Mutating a nanobody against a plasmid stabilization protein

The starting design is a 123-residue nanobody (VHH) that rests its CDR1 and CDR3 loops on a mostly helical face of a plasmid stabilization protein from Elstera cyanobacteriorum. Nothing here is measured at the bench: structures and binding effects alike are predictions.

Target sequence: MGLAHRLLIRPVAETDLATLGDYLAARYGETVALGALSKIEHVAALITETPQLGRSLDEILQGIRCFPCGPSLIFYQVTDTAVDIVRVLDARRDWIKLLLSAL

Starting nanobody: QVQLQESGGGLVQAGGSLRLSCTTSGLTSSRRTMSWFRQAPGEEREFVGAINWSDGSTDYADSVKGRFTISRDNAKNTFYLQMNSLKTEDTAVYYCAASVFPGARGPQLYSYWGQGTQVTVSS

Predicted complex (target, then binder):
């Protein structure tokens, strides 16, 4: 309980996931969209179990970590009790700008 | 704001049936998973079953397969747990929950929870 991390997802990251799903469904179909979101779910579960898996990006935003999932990057922060998904962004976008705007 | 509200709990004799409802508001993603969990006194919260909101597919814990059925009414933003052939070990507080991920099973992947409704199955 107090030793296990909970997964929290910021509203902007929920929007990121919805936008990703809508984009993939329109371009490649619903099966592809669901598959991509399931892969992100798997990575989120791994991060929750082992929060130090992602690379530290303290040089960009203090306390932020990043882990890749296919073409996406999952940005998160770790507290004593939670893993907090801050953003889910395509690695080819200007994600530094987008990440800093999520302050 | 996202809100989840359970109803339909109560006392029922073993072998009986009961239907729980979960009314939702504020959920915008069509690819979410909606689930029922339960927790008996002194135990961890246990997955009961889920429905993928996009296609209506369902998944159940082995302990309830064949006895419990999840369904939905998209127009009412409501999903249901039909519990048949109830056993005393089904006694628990039942929670509805929502995840932004399709196919989520672990309670840690659910960001939104109802307050719970008591189901008591007497012998």
């Amino acid at each position: 309980m107090g030793l296990a991390h909970r997964l929290l997802i910021r509203p902007v990251a929920e929007t990121d996931l919805a936008t990703l799903g809508d984009y993939l469904a329109a371009r490649y179909g619903e099966t592809v969209a669901l598959g991509a979101l399931s892969k992100i779910e798997h990575v989120a579960a791994l991060i929750t179990e082992t929060p130090q898996l992602g690379r530290s990006l303290d040089e960009i935003l203090q306390g932020i970590r990043c882990f890749p999932c296919g073409p996406s990057l999952i940005f998160y922060q770790v507290t004593d009790t939670a893993v907090d998904i801050v953003r889910v962004l395509d690695a080819r976008r200007d994600w530094i700008k987008l990440l800093l705007s999520a302050l | 704001q996202v809100q989840l509200q359970e109803s339909g709990g109560g006392l029922v004799q073993a072998g009986g049936s009961l239907r729980l409802s979960c009314t939702t508001s504020g959920l915008t993603s069509s690819r979410r998973t909606m689930s029922w969990f339960r927790q008996a006194p002194g135990e961890e919260r246990e997955f009961v079953g889920a429905i993928n909101w996009s296609d209506g597919s369902t998944d159940y814990a082995d302990s309830v397969k064949g006895r419990f059925t999840i369904s939905r009414d998209n127009a009412k933003n409501t999903f249901y747990l039909q519990m048949n052939s109830l056993k005393t070990e089904d006694t628990a507080v039942y929670y509805c929950a929502a995840s932004v991920f399709p196919g989520a099973r672990g309670p840690q992947l659910y960001s939104y929870w109802g307050q719970g409704t008591q189901v008591t199955v007497s012998s």

Numbering runs sequentially along each chain, with no antibody scheme. In CDR1, R31 lies against target G21, L34 and L37, hydrogen bonds to the G21 backbone and forms salt bridges with target D22 and E30. In CDR3, F101 sits among target I9, L17, I40, E41 and A44, flanked by V100 on target E14 and L17 and by P102 on target L34 and L37. Binder L109 touches target E41, and Y112 hydrogen bonds to target E14. Each round starts from the best design so far, the incumbent.

1. G to Y at position 103 comes out far ahead in the prediction and becomes the incumbent. This CDR3 glycine has no steady contact, whereas tyrosine lies against target S38 and makes a backbone hydrogen bond to target E41. Nearby, F101 trades target L17 for L7. The ring adds surface, and replacing a flexible glycine may also steady the loop.

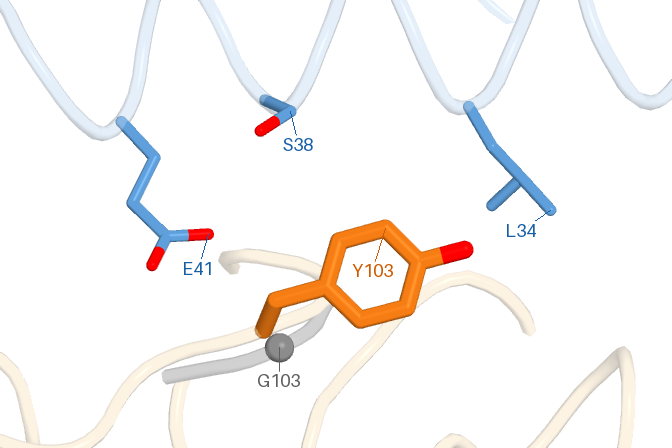
G to Y at position 103 near target L34, S38 and E41, with the old side chain gray, the new one orange and target residues blue. Dashes in these pictures mark polar contacts in a single prediction; only those that persist from model to model count as bonds in the text.

2. R to G at position 31 is expected to reduce affinity sharply, so the incumbent stays. Glycine has neither the charge that pairs with target D22 and E30 nor the long stem that covers target L34 and L37. The mutant cannot be placed reliably on the target, leaving its contacts unknown.

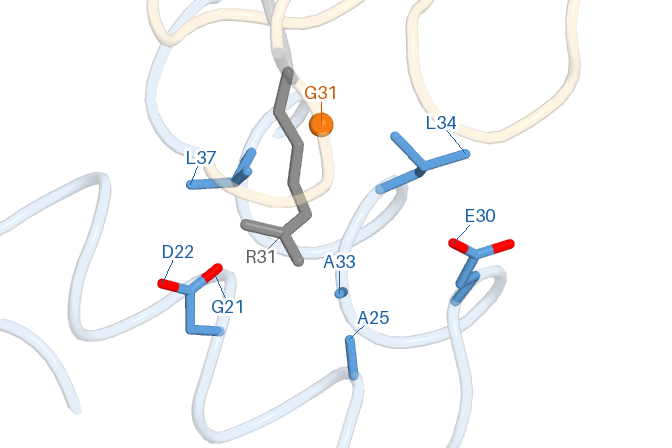
R to G at position 31, with target D22, E30, L34 and L37.

3. R to K at position 31 is far inferior by the score and is dropped. Lysine keeps both salt bridges and the packing, even adding target A33, so the local contacts do not explain the fall. Elsewhere, binder R32 loses its salt bridge to target E14, while V100 and F101 leave target I9 and L7. Arginine's broad, flat tip may seat the nanobody in a way that charge alone cannot.

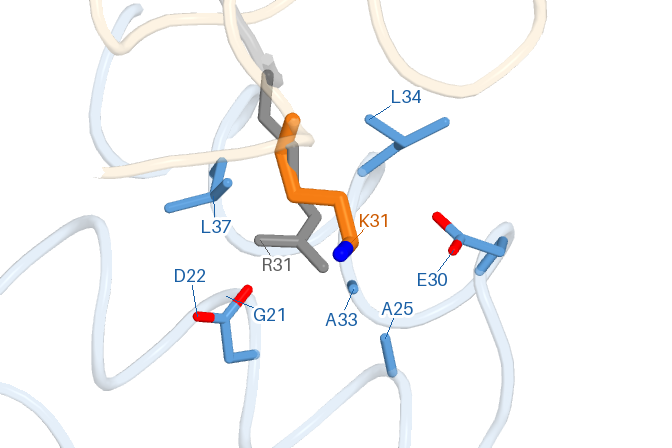
R to K at position 31 among target D22, E30, A33, L34 and L37.

4. Q to N at position 108 is expected to enhance affinity and is carried forward. Both residues pair backbone to backbone with L7, on a target strand. Glutamine only leans on target T48, but asparagine hydrogen bonds to it and also touches target A4. Being one methylene shorter apparently puts the amide at a better distance from the threonine.

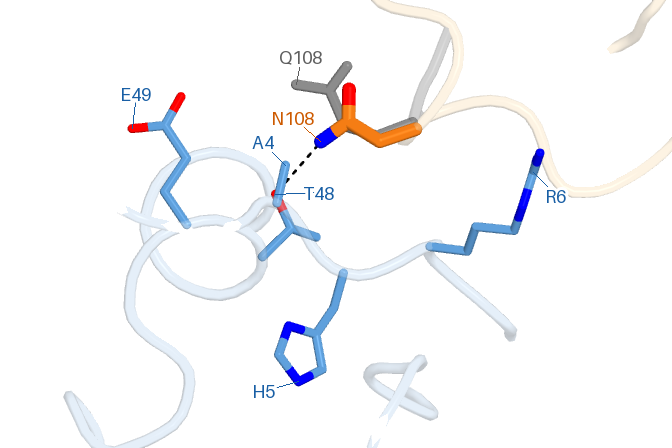
Q to N at position 108 beside target A4, H5 and T48.

5. L to M at position 109 comes out about level in the prediction, and leucine stays. Methionine keeps the contacts with target A44 and A45 and extends to target L7. F101 regains target L17 and N108 bonds to the backbone of target H5, but P102 leaves target E41. These small shifts may offset each other.

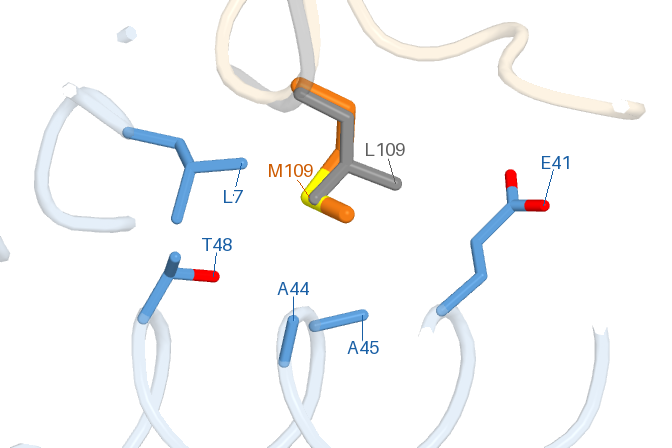
L to M at position 109, with target L7, A44 and A45.

6. F to A at position 101 together with L to Q at position 109 is expected to hurt badly, and neither is kept. The phenylalanine spans target L7, I40, E41 and A44, while alanine reaches only L37 and E41. Glutamine gives up target A44 and A45 for E41. Lost hydrophobic burial is a likely cause, though this round cannot divide the blame between the mutations.

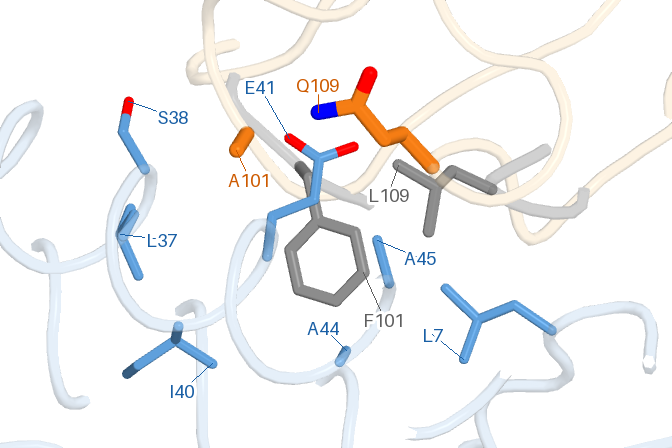
F to A at position 101 and L to Q at position 109, with target L7, I40, E41, A44 and A45.

7. With P to Y at position 102, the design falls far behind in the prediction and is set aside. Proline fits against L37, S38 and E41 on the target helix, whereas tyrosine meets only L34. Binder R31 also loses its hold on target L34 and L37, which suggests that the bulky ring disturbs CDR1 as well as its own loop.

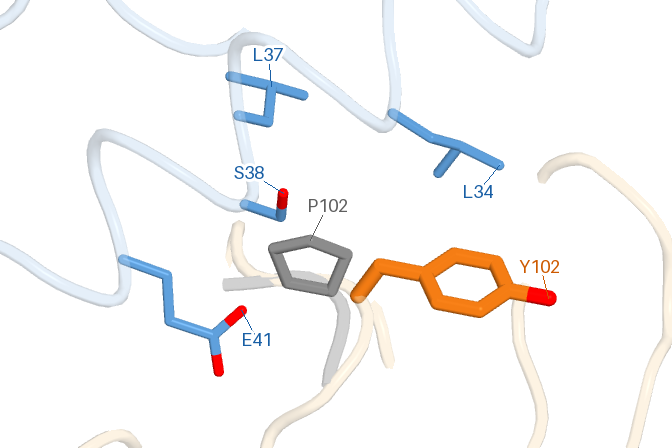
P to Y at position 102 along target L34, L37, S38 and E41.

8. S to W at position 111 is much inferior by the score, so serine remains. Tryptophan keeps the hydrogen bond to the backbone of target L7 and adds packing across target L7, L8 and I9. However, N108 loses its backbone pairing with that L7, and F101 loses contact with it too. The indole seems to gain its surface by displacing more useful interactions.

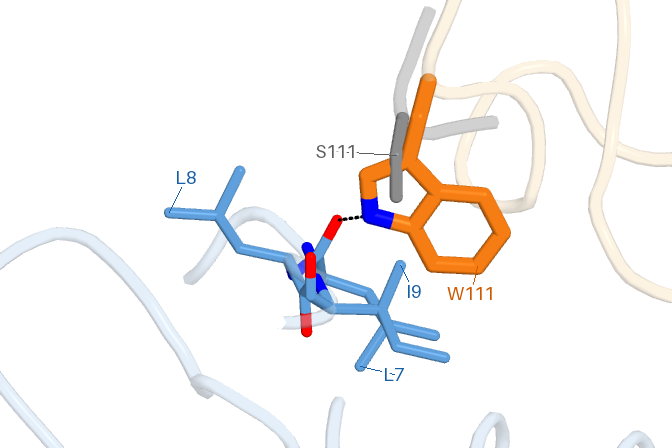
S to W at position 111 next to target L7, L8 and I9.

9. L to I at position 109 is expected to reduce affinity and is not adopted. Isoleucine adds target L7 and E41 to the existing A44 and A45 contacts. Meanwhile P102 comes away from target S38 and E41, and binder D55 from target L34. Branching close to the backbone may shift how the loop sits.

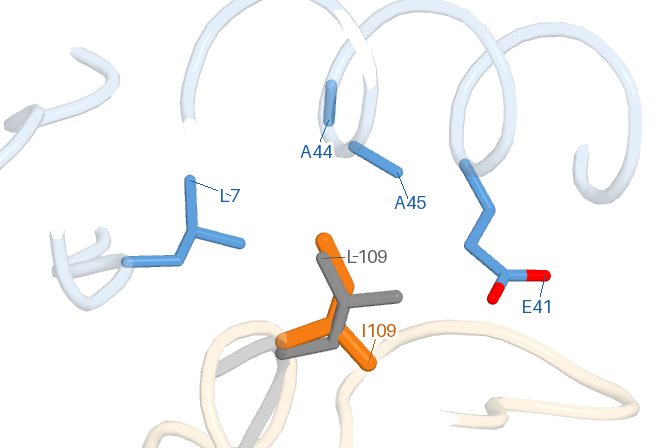
L to I at position 109, with target L7, E41, A44 and A45.

10. L to M at position 109 plus S to Q at position 111 is superior by the score, and both enter the incumbent. Methionine again adds target L7, and glutamine preserves serine's bond to that residue's backbone. The F101 and N108 gains of round 5 return, joined by a hydrogen bond from binder S54 in CDR2 to target E30. Since methionine alone is neutral, the benefit probably needs glutamine, either by itself or in combination.

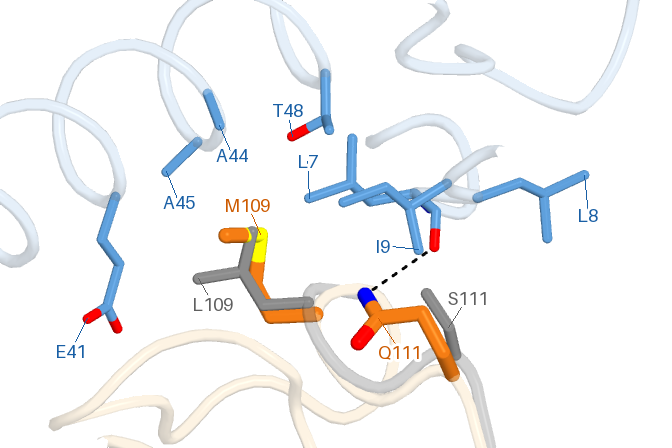
L to M at position 109 and S to Q at position 111, with target L7, L8, I9, A44 and A45.

11. S to D at position 29 leaves predicted affinity about the same, and the incumbent stands. This CDR1 serine only grazes target A18. Aspartate makes firmer contact there but brings its negative charge near target D22, so repulsion may cancel the extra packing.

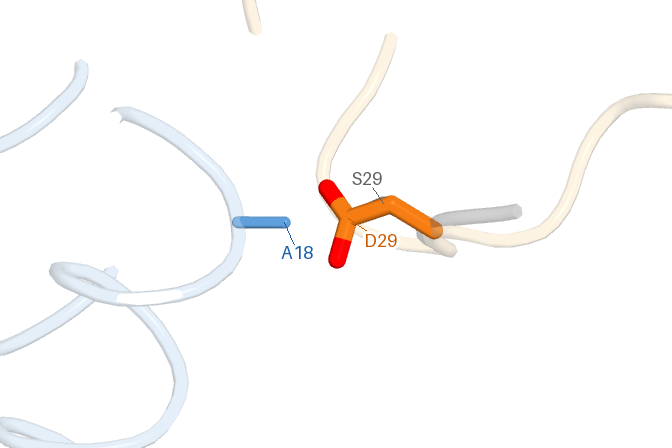
S to D at position 29 beside target A18.

12. N to F at position 108 is expected to hurt, and asparagine is retained. Its hydrogen bonds to target H5, L7 and T48 all disappear, leaving phenylalanine just brushing H5 and L7. Q111 also loses its bond to the backbone of target L7. The strand edge appears to suit a compact polar group better than a large ring that cannot replace the amide's bonds.

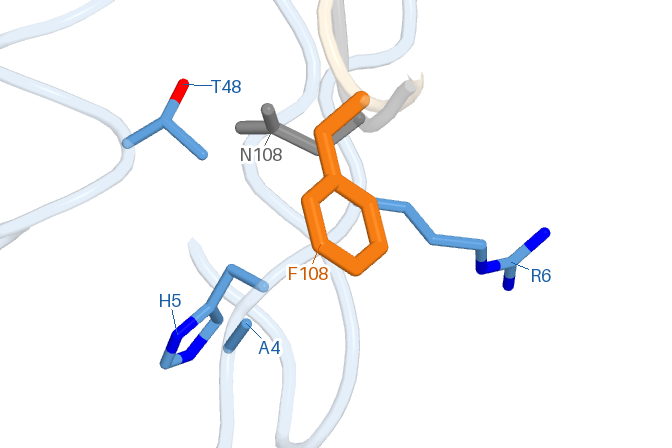
N to F at position 108, with target A4, H5, R6 and T48.

13. Y to W at position 112 roughly ties by the score, so tyrosine stays. The hydrogen bond to target E14 gives way to packing against the same residue, and P102 loses target E41. Either the larger ring compensates or the bond contributes little.

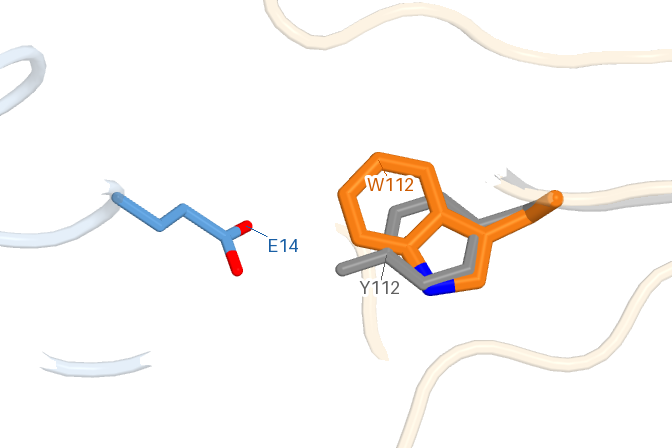
Y to W at position 112 facing target E14.

14. For N to R at position 52, the prediction shows no real change, and the mutation is left out. Arginine turns a glancing CDR2 contact with target L34 into fuller packing. In exchange, binder D55 loses that leucine and S54 loses its bond to target E30, so contact seems merely to be redistributed.

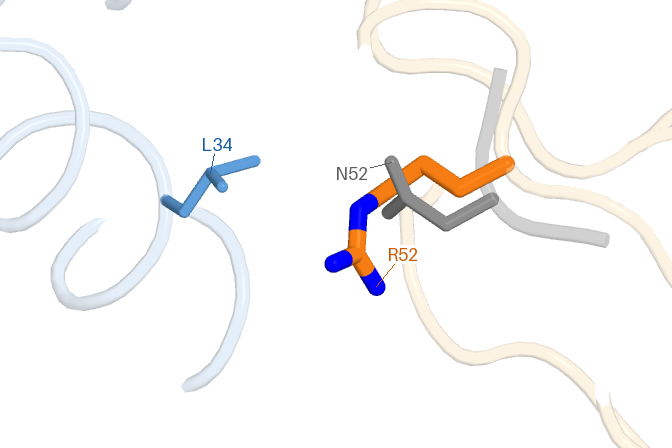
N to R at position 52 near target L34.

15. Y to G at position 103 comes out behind in the prediction, and the incumbent keeps its tyrosine. The reversion removes the packing against target S38 and the backbone bond to target E41, which glycine scarcely reaches. Binder R32, S54 and D55 lose contacts too. This agrees with round 1 and suggests that tyrosine helps position more than its own loop.

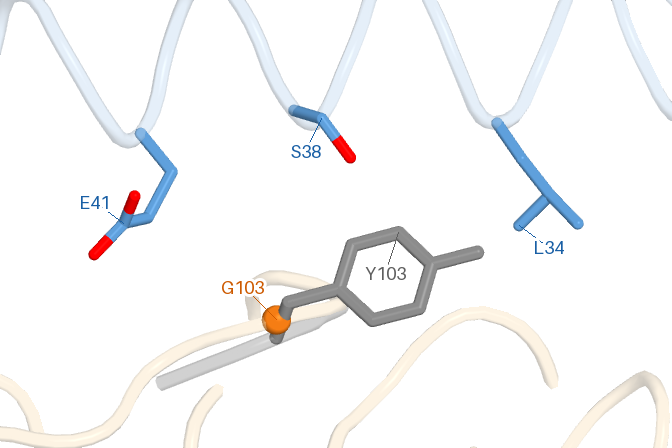
Y to G at position 103, with target L34, S38 and E41.

16. R to N at position 31 is expected to reduce affinity greatly and is discarded. Asparagine still touches target L34 and L37, but the short, neutral side chain loses target G21 and the salt bridges to D22 and E30. As with lysine, binder R32 lets go of target E14. Taken together, the substitutions here imply that arginine's shape matters along with its charge.

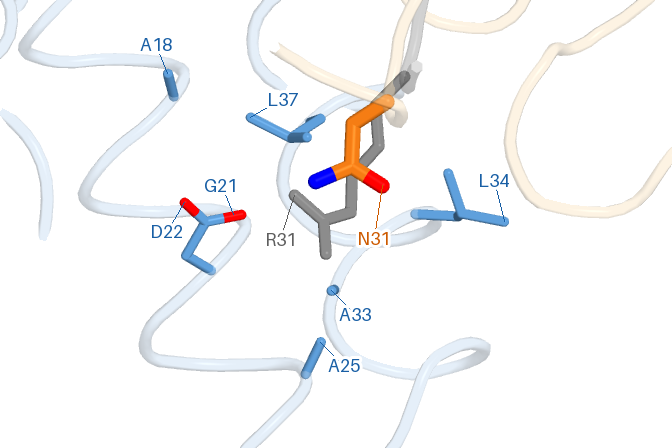
R to N at position 31 among target G21, D22, L34 and L37.

17. P to L at position 102 is inferior by the score, so proline stays. Leucine keeps target S38, picks up L34 and bonds through its backbone to target E41, but no longer packs against L37 or E41. Binder S54 and D55 lose their contacts, and F101 leaves target L17. Like tyrosine, it moves toward target L34, hinting that proline's small, rigid ring fits this spot better.

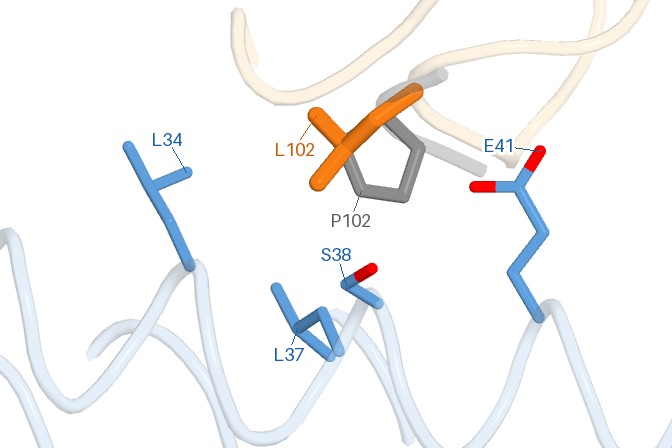
P to L at position 102 along target L34, L37, S38 and E41.

18. Y to F at position 112 is expected neither to help nor to hurt appreciably, and the incumbent is unchanged. Without the hydroxyl, the hydrogen bond to target E14 goes and only a faint contact remains. Alongside the tryptophan result, this suggests that the bond is dispensable.

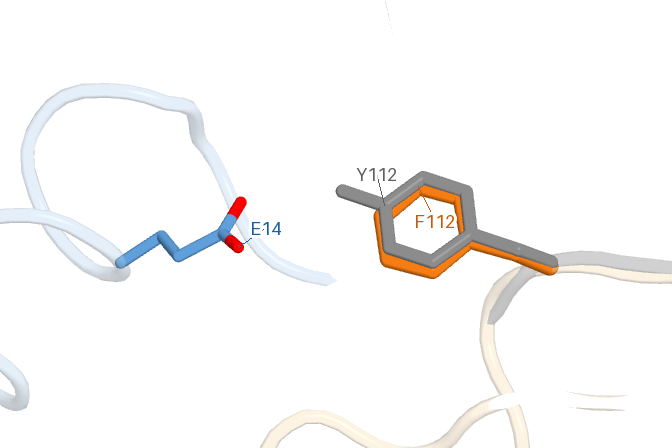
Y to F at position 112 facing target E14.

The best design overall is the one from round 10, carrying Y103, N108, M109 and Q111. It comes out far ahead of the start in the prediction, and its interface is modelled with confidence.

Final nanobody: QVQLQESGGGLVQAGGSLRLSCTTSGLTSSRRTMSWFRQAPGEEREFVGAINWSDGSTDYADSVKGRFTISRDNAKNTFYLQMNSLKTEDTAVYYCAASVFPYARGPNMYQYWGQGTQVTVSS

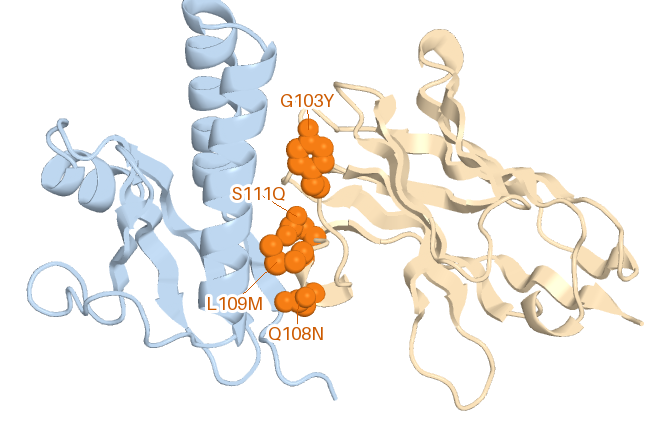
The whole final complex, with the target pale blue, the binder pale orange and the side chains that differ from the start as orange spheres.

On the target's helices, the predictions favor arginine at binder position 31, bridging target D22 and E30 while lying across L34 and L37. Even lysine is a poor substitute. They favor proline at 102 and tyrosine over glycine at 103, both against target S38 and E41. A large hydrophobic residue at 101 appears to suit the patch around target L7, L17, I40 and A44, although its removal is tested only alongside another mutation.

Along the target strand at L7, the predictions favor polar residues that preserve hydrogen bonds to the backbone: asparagine at 108 and glutamine at 111, the latter paired with methionine at 109 over target A44 and A45. Leucine and methionine fare alike at 109 when compared directly, while isoleucine falls behind. Position 112 accepts each aromatic tried, and the mutations at binder positions 29 and 52 make little difference. The things to avoid are bulky replacements at 102, 108 and 111, and more generally any new contact that comes at the cost of the surrounding ones.